Client: The target is a bacterial transcriptional regulator of the HxlR family.

Target sequence: MNHEKIYNCPIEASISLIGGKYKVFILFHLTNQTLRFNELQKFIPKATPKMLTQQLRELERDGLITRTVYPVVPPKTEYSLTESGESLLPVLNVLYNWGENYIANGFNGLSVTPS

Starting antibody Fv: VH: EVQLVESGGGLVQPGGSLRLSCAASGFTFSSSGMNWVRQAPGKGLEWVGEIRPEFLSYTTHYAESVKGRFTISRDDSKNSLYLQMNSLKTEDTAVYYCARLPFPFDSGGNDGGKKYPWGQGTTVTVSS VL: DIVMTQTPLSLSVTPGQPASISCKSSQSVERKYGGKFLNWVLQKPGQSPQRLIYEISNRDSGVPDRFSGSGSGTDFTLKISRVEAEDVGVYYCMQDLKGVTFGQGTKLEIK

In silico complex, binder last:
Amino acid sequence: MNHEKIYNCPIEASISLIGGKYKVFILFHLTNQTLRFNELQKFIPKATPKMLTQQLRELERDGLITRTVYPVVPPKTEYSLTESGESLLPVLNVLYNWGENYIANGFNGLSVTPS
Amino acid sequence: EVQLVESGGGLVQPGGSLRLSCAASGFTFSSSGMNWVRQAPGKGLEWVGEIRPEFLSYTTHYAESVKGRFTISRDDSKNSLYLQMNSLKTEDTAVYYCARLPFPFDSGGNDGGKKYPWGQGTTVTVSS
Amino acid sequence: DIVMTQTPLSLSVTPGQPASISCKSSQSVERKYGGKFLNWVLQKPGQSPQRLIYEISNRDSGVPDRFSGSGSGTDFTLKISRVEAEDVGVYYCMQDLKGVTFGQGTKLEIK
């Protein structure tokens, strides 16, 4: 939990929680599944290990994901959504649908392209 | 017009390989979750697998019955979906459909005129 | 795997009469914070499948209002208030929470 942050409005707080180059993609990949760090790295190959670690720490600090360390040899670390992280998924769904419709109408020259 | 058209079906011997194609038009293919579903003669529908859009890293998931033998791929520049089938068995005999189905963050709603079409199907027969 | 079980597997209905199809899942197909991963699909004779209902109760565009879906948790129902000749075909329930699985199908015929 981050009780020290002060926001101008609830929308600013929401954006702050999911802001970051890879945070939304991490949340997407943890939907309905638990993943190890190397699996997340495989799914987000543009993220350096340092950047991925930093964004996972921030999501954990903010209570959106949980990190589980299993005391086995070799050590096993897994990530999954918390209840708060799961409660965010419908919001991301609405944002995705809005963006898709916005781009389909060609406003502001935005597009989603694979390359 | 929203359309999915499969091709590449045919007769093949057990242990053989076949590649199916699905051409998409009339919707935004690159942001869509694409799926293969099959129907054996006189039987119900069976999901084969999915491939998610690029922003979900083109992740794939397969039914256990085909895992390790089938590979789904896509080419967004050609609006095309593919199914590579290897080590075919007689129980793989079916009509194969491509379909747009929802995925996480795509609720399946009809906002903006979105459609979730199925193709006409292509027949694969695996027999000696 | 989430197993989907339909009853009945075959249904013969006089035109203008109601029809009801039950679908049960082996585990919940709803997420606590939204997400209802239960759909109904119709395959008319000689045609490919088409979606009728998504998220338990939402009709797809162009689907007549005589079709309605309901249910929660693991128990779901598709109802047709007045069956018409064009409604013949095989109806499948479908979950898309964990992979995709279909019920066995219910063949609807006109008596």

Consultant: All structures and binding effects discussed here are computed, not measured.

Client: With each chain numbered sequentially, the first trial is heavy-chain T59I+D106V. What happens?

Consultant: Predicted affinity is higher, and this becomes the reference. Heavy-chain I59 keeps threonine's contact with target F43 and adds target H29. Heavy-chain V106 rests against target Y96, which aspartate only grazed. A few contacts elsewhere are lost. Nonpolar side chains plausibly suit these rings, though neither edit can be credited alone.

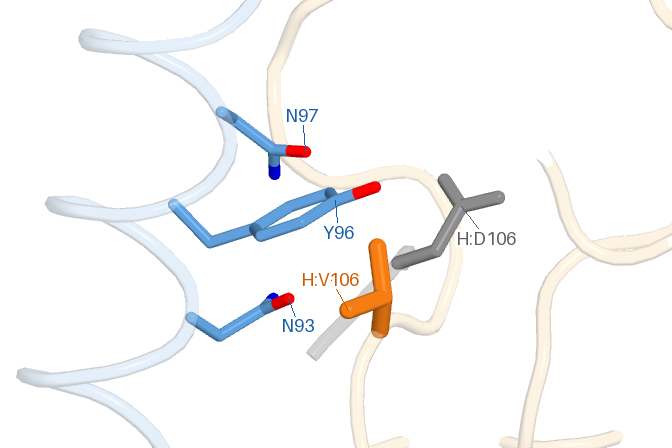
Heavy-chain D106V beside target N93, Y96 and N97, with the old side chain gray, the new one orange and target residues blue. Only one of the repeated predictions is pictured each time, with dashes for its possible hydrogen bonds; the text counts only contacts that most of the models share.

Client: What about heavy-chain P104F+V106N?

Consultant: Computed binding is about the same, so the reference stays. Proline only brushed target N32, whereas phenylalanine lies against target F28, L92 and N93. Asparagine gives up valine's contact with target Y96, so a gain and a loss may cancel.

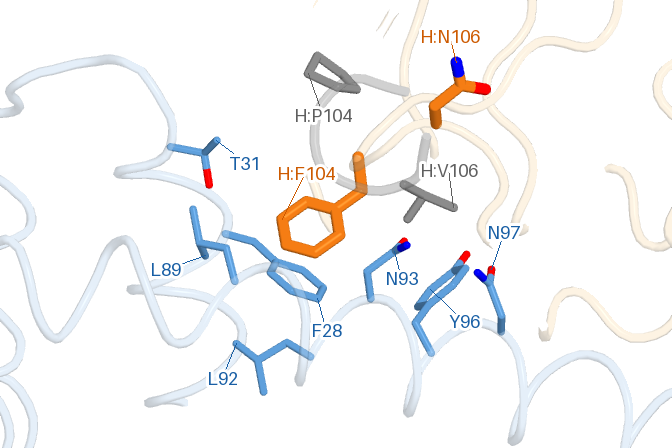
Heavy-chain P104F+V106N with target F28, T31, L89, L92, N93, Y96 and N97.

Client: And heavy-chain S107T?

Consultant: Predicted affinity is essentially unchanged, and the edit is set aside. Threonine hydrogen-bonds to target N93, which serine scarcely reached, and heavy-chain E54 and K114 pick up contacts too. These additions bring no clear advantage.

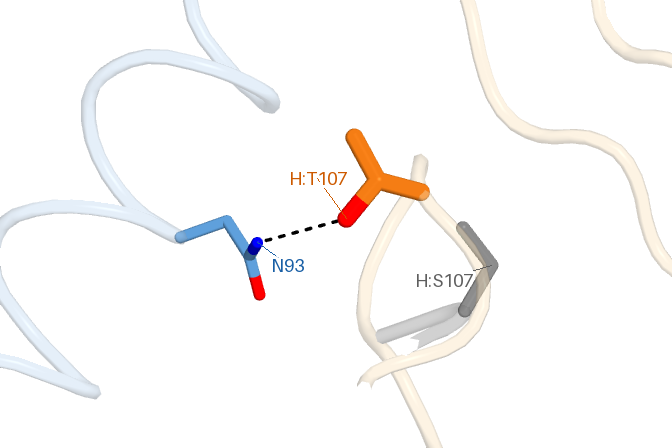
Heavy-chain S107T near target N93, with the old binder overlaid on the new pose.

Client: How does heavy-chain S32Y+L56S with light-chain Y33Q fare?

Consultant: The modelled interface deteriorates sharply, leaving no reliable pose. In the reference, heavy-chain L56 sits against target F28 and H29, light-chain Y33 lies along target E83, E86, S87 and P90, and heavy-chain S32 has no stable contact. Lost packing or crowding by the new tyrosine could be responsible.

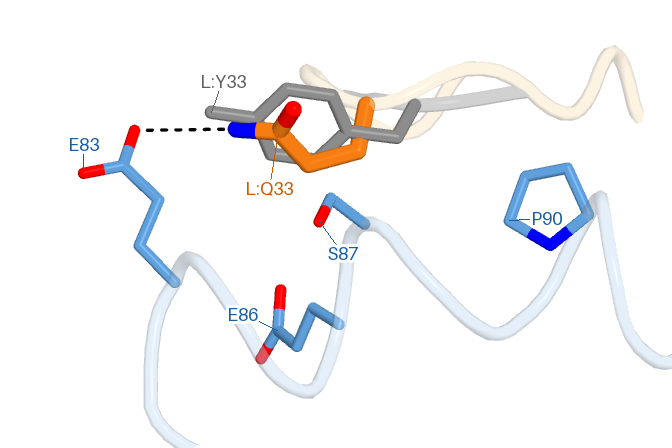
Light-chain Y33Q with target E83, E86, S87 and P90.

Client: What does heavy-chain I59Y+G108N do?

Consultant: It is predicted to weaken binding, and the antibody's placement becomes uncertain. Tyrosine may be too large where isoleucine met target H29 and F43. Alternatively, the CDR-H3 loop may need glycine's flexibility where it skims target N97.

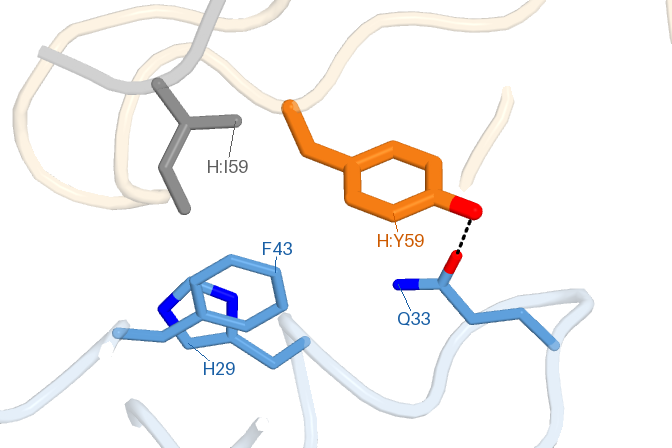
Heavy-chain I59Y with target H29, Q33 and F43.

Client: And light-chain E30Q?

Consultant: Computed binding holds level, and the reference stands. Neither side chain engages the target consistently, so this negative charge seems to matter little.

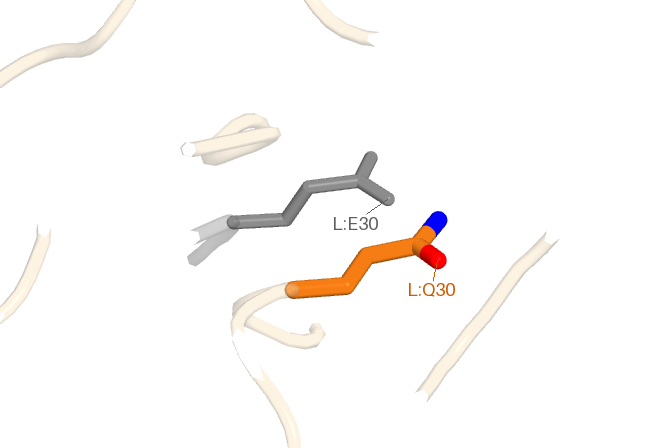
Light-chain E30Q, with no target residue near enough to draw.

Client: What comes of heavy-chain L56H+D111W?

Consultant: Predicted affinity stays similar, so neither edit is kept. Histidine retains leucine's contact with target H29 but loses target F28. Tryptophan leans on target N97, whereas aspartate only grazed target N101. Heavy-chain S57 and F105 also gain contacts, which may help offset the loss.

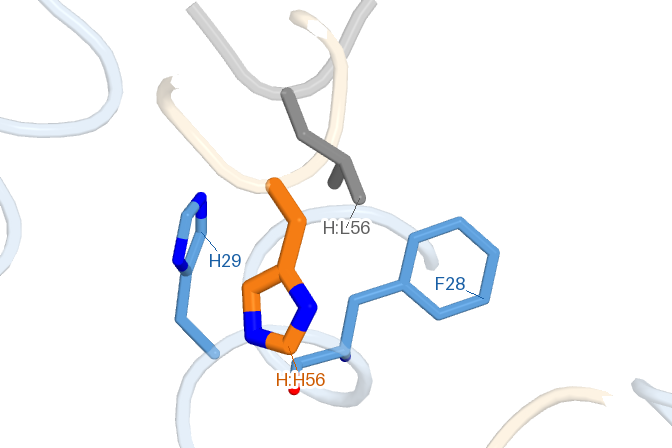
Heavy-chain L56H beside target F28 and H29.

Client: How about heavy-chain S32M alone?

Consultant: Computed binding goes down. Serine had no lasting target contact, and methionine merely brushes target E100, so the contacts don't explain the drop. A small residue may better preserve the shape of CDR-H1.

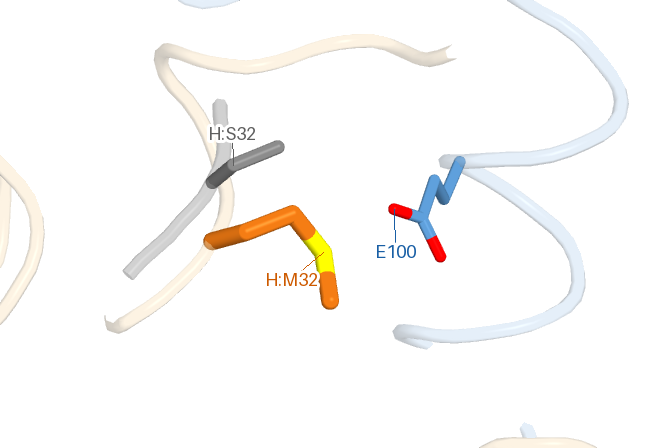
Heavy-chain S32M near target E100.

Client: What happens with heavy-chain S31Y+V106T+G109R?

Consultant: The modelled interface is about as good as before, and the reference remains. Tyrosine keeps the backbone hydrogen bond to target Y96, but trades serine's bond to target E100 for packing against target I103. Threonine meets target N93, whereas valine met target Y96. Arginine, like glycine, hardly reaches the target.

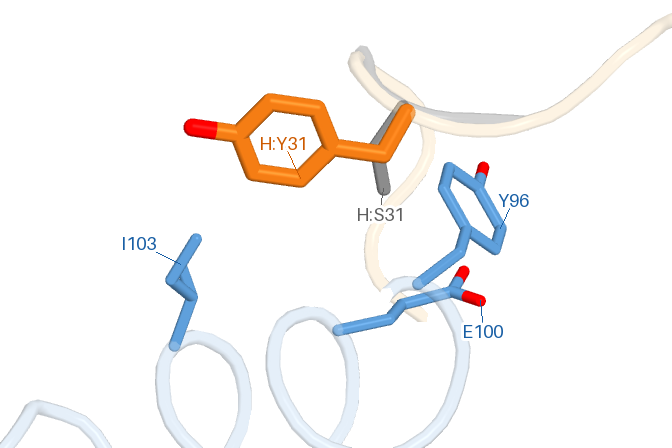
Heavy-chain S31Y with target Y96, E100 and I103.

Client: And heavy-chain S107T+K114G with light-chain D96S?

Consultant: Predicted affinity is much higher, and all three edits enter the reference. Heavy-chain T107 forms backbone and side-chain hydrogen bonds with target N93, which serine only skimmed. Glycine removes lysine's salt bridge to target E100, while heavy-chain R100 gains a hydrogen bond to target Y96. Light-chain position 96 has no stable target contact either way.

Heavy-chain S107T alone was neutral, so the gain appears to need at least one of the other edits. They may let CDR-H3 settle more favorably, but their roles cannot be separated.

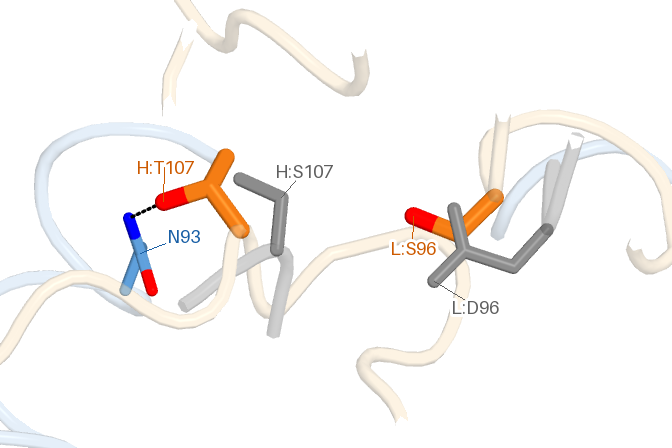
Heavy-chain S107T and light-chain D96S, shown with target N93.

Client: What about heavy-chain S31W with light-chain K32H+Y33Q?

Consultant: Computed binding barely moves, so the reference stays. Tryptophan keeps serine's contacts and adds packing against target E100 and I103, while histidine loses lysine's salt bridge to target E83. Glutamine reproduces tyrosine's hydrogen bond to target E83 and its packing along that helix. This suggests that light-chain Y33Q was not the main problem when it accompanied heavy-chain S32Y+L56S.

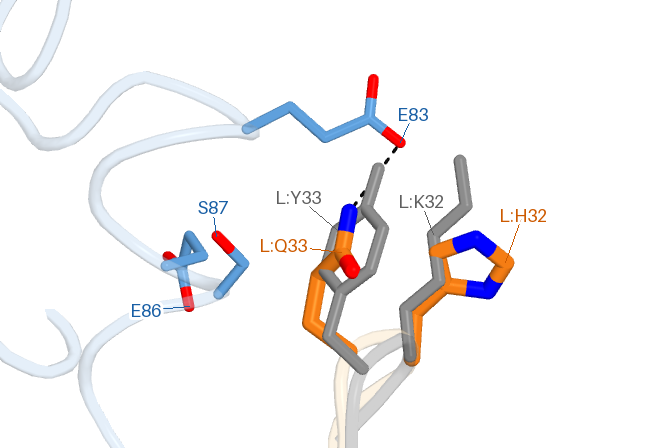
Light-chain K32H+Y33Q with target E83, E86 and S87.

Client: How does heavy-chain I59T+V106N turn out?

Consultant: It is predicted to diminish binding greatly. Threonine still meets target F43 and asparagine still meets target Y96, but heavy-chain R100 loses its hydrogen bond to that tyrosine, while heavy-chain S31 gains one to target E100. Polar groups may cover these rings less favorably. Asparagine and threonine at heavy-chain 106 were tolerated in earlier combinations, which points tentatively to position 59, although the reference has since changed.

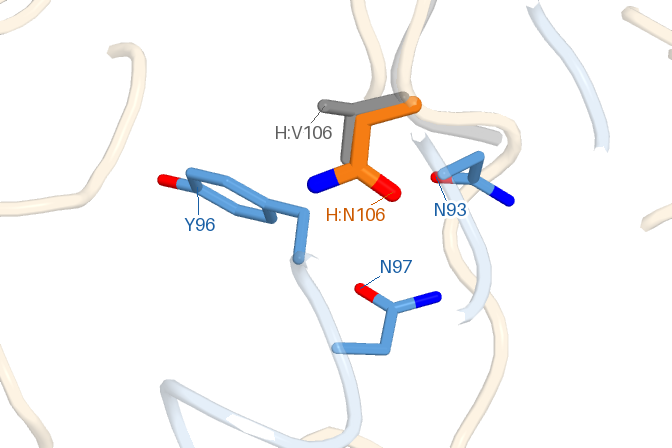
Heavy-chain V106N with target N93, Y96 and N97.

Client: And heavy-chain S57M with light-chain G34E?

Consultant: Predicted affinity is far lower, with no dependable binding geometry. Serine lay against target F43 and hydrogen-bonded to its backbone, a bond methionine's side chain cannot donate. Glutamate also adds bulk and charge where glycine just reached target P90. Either edit could be at fault.

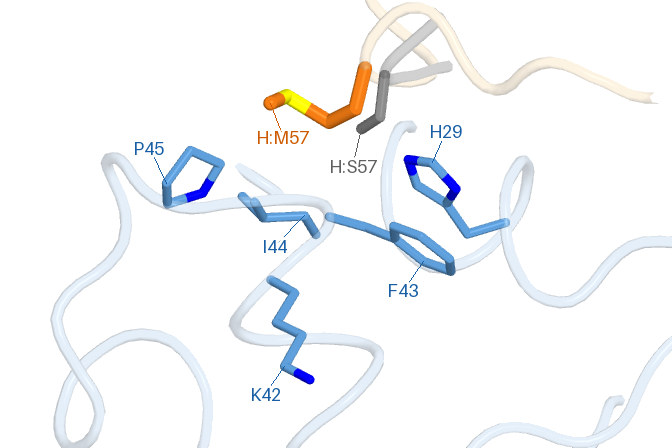
Heavy-chain S57M with target H29, K42, F43, I44 and P45.

Client: What does heavy-chain S32G+Y116F with light-chain E55Y do?

Consultant: Computed binding goes down steeply, and the pose is too uncertain to interpret. Both original heavy-chain residues only brushed target Y96, as light-chain E55 did target N93. Such light contacts don't explain the loss, so these residues may instead support the antibody's loops.

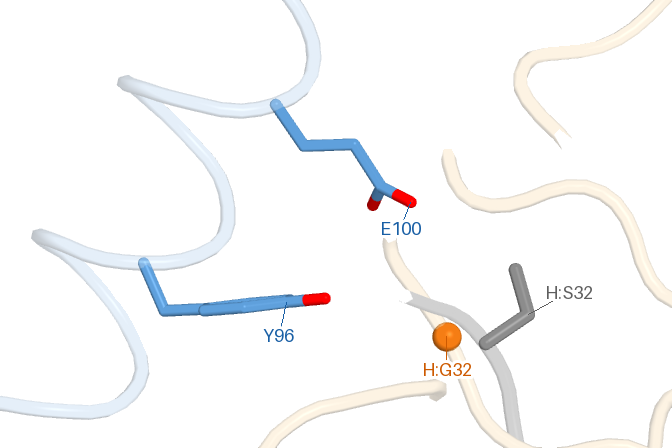
Heavy-chain S32G near target Y96 and E100.

Client: How about heavy-chain P104I?

Consultant: This edit is predicted to strengthen binding and joins the reference. Proline rested on target N32, whereas isoleucine meets target F28 and T31. Neighboring heavy-chain F105 gains contacts with target T31, L92 and N93. The branched nonpolar side chain may fill this patch while helping its neighbor settle. Phenylalanine also reached target F28 without a net gain, but it came with another edit on an earlier reference.

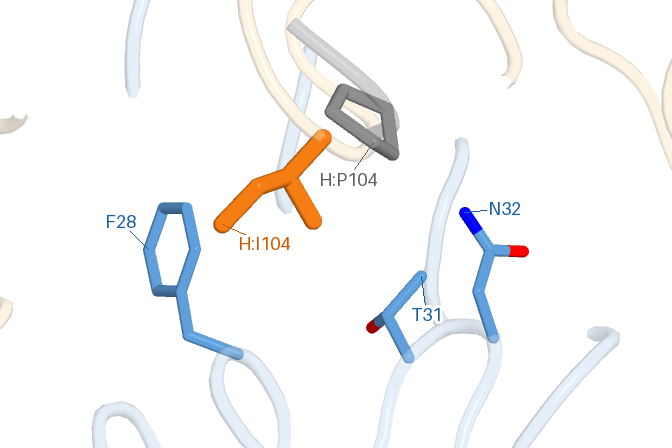
Heavy-chain P104I with target F28, T31 and N32.

Client: Which design is best overall?

Consultant: The one carrying heavy-chain T59I+P104I+D106V+S107T+K114G and light-chain D96S. Its predicted affinity is much higher than the starting design's, and its interface is modelled with confidence.

Final sequence: VH: EVQLVESGGGLVQPGGSLRLSCAASGFTFSSSGMNWVRQAPGKGLEWVGEIRPEFLSYITHYAESVKGRFTISRDDSKNSLYLQMNSLKTEDTAVYYCARLPFIFVTGGNDGGGKYPWGQGTTVTVSS VL: DIVMTQTPLSLSVTPGQPASISCKSSQSVERKYGGKFLNWVLQKPGQSPQRLIYEISNRDSGVPDRFSGSGSGTDFTLKISRVEAEDVGVYYCMQSLKGVTFGQGTKLEIK

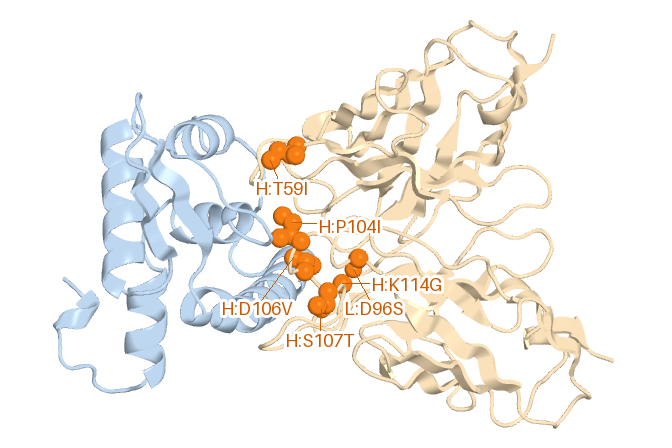
The whole final complex, with the target pale blue, the binder pale orange and side chains that differ from the start as orange spheres.

Client: So what does this target want from a binder?

Consultant: The predictions favor a nonpolar center. Heavy-chain F55, F103 and F105 supply aromatic rings, and heavy-chain L56, I59, I104 and V106 supply branched aliphatic side chains. Together they cover target F25, F28, H29, F43, L89, L92 and Y96. Of the retained edits, only heavy-chain P104I shows a predicted gain in isolation.

Around that center, they favor matched polar partners: heavy-chain S57 for the backbone of target F43, heavy-chain T107 for target N93, and heavy-chain R100 for target Y96 and E100. Light-chain R31, K32 and Y33 meet the acidic patch at target E83 and E86, though the latter two tolerate some variation. So does heavy-chain S31, which holds target Y96 through a backbone bond.

The predictions argue against methionine at heavy-chain 32, where serine looks safest. Less certainly, because the edits came in groups, they discourage replacing heavy-chain S57, I59 or G108, shrinking heavy-chain L56 to serine, or adding charge at light-chain G34. Extra contacts alone often leave predicted affinity unchanged.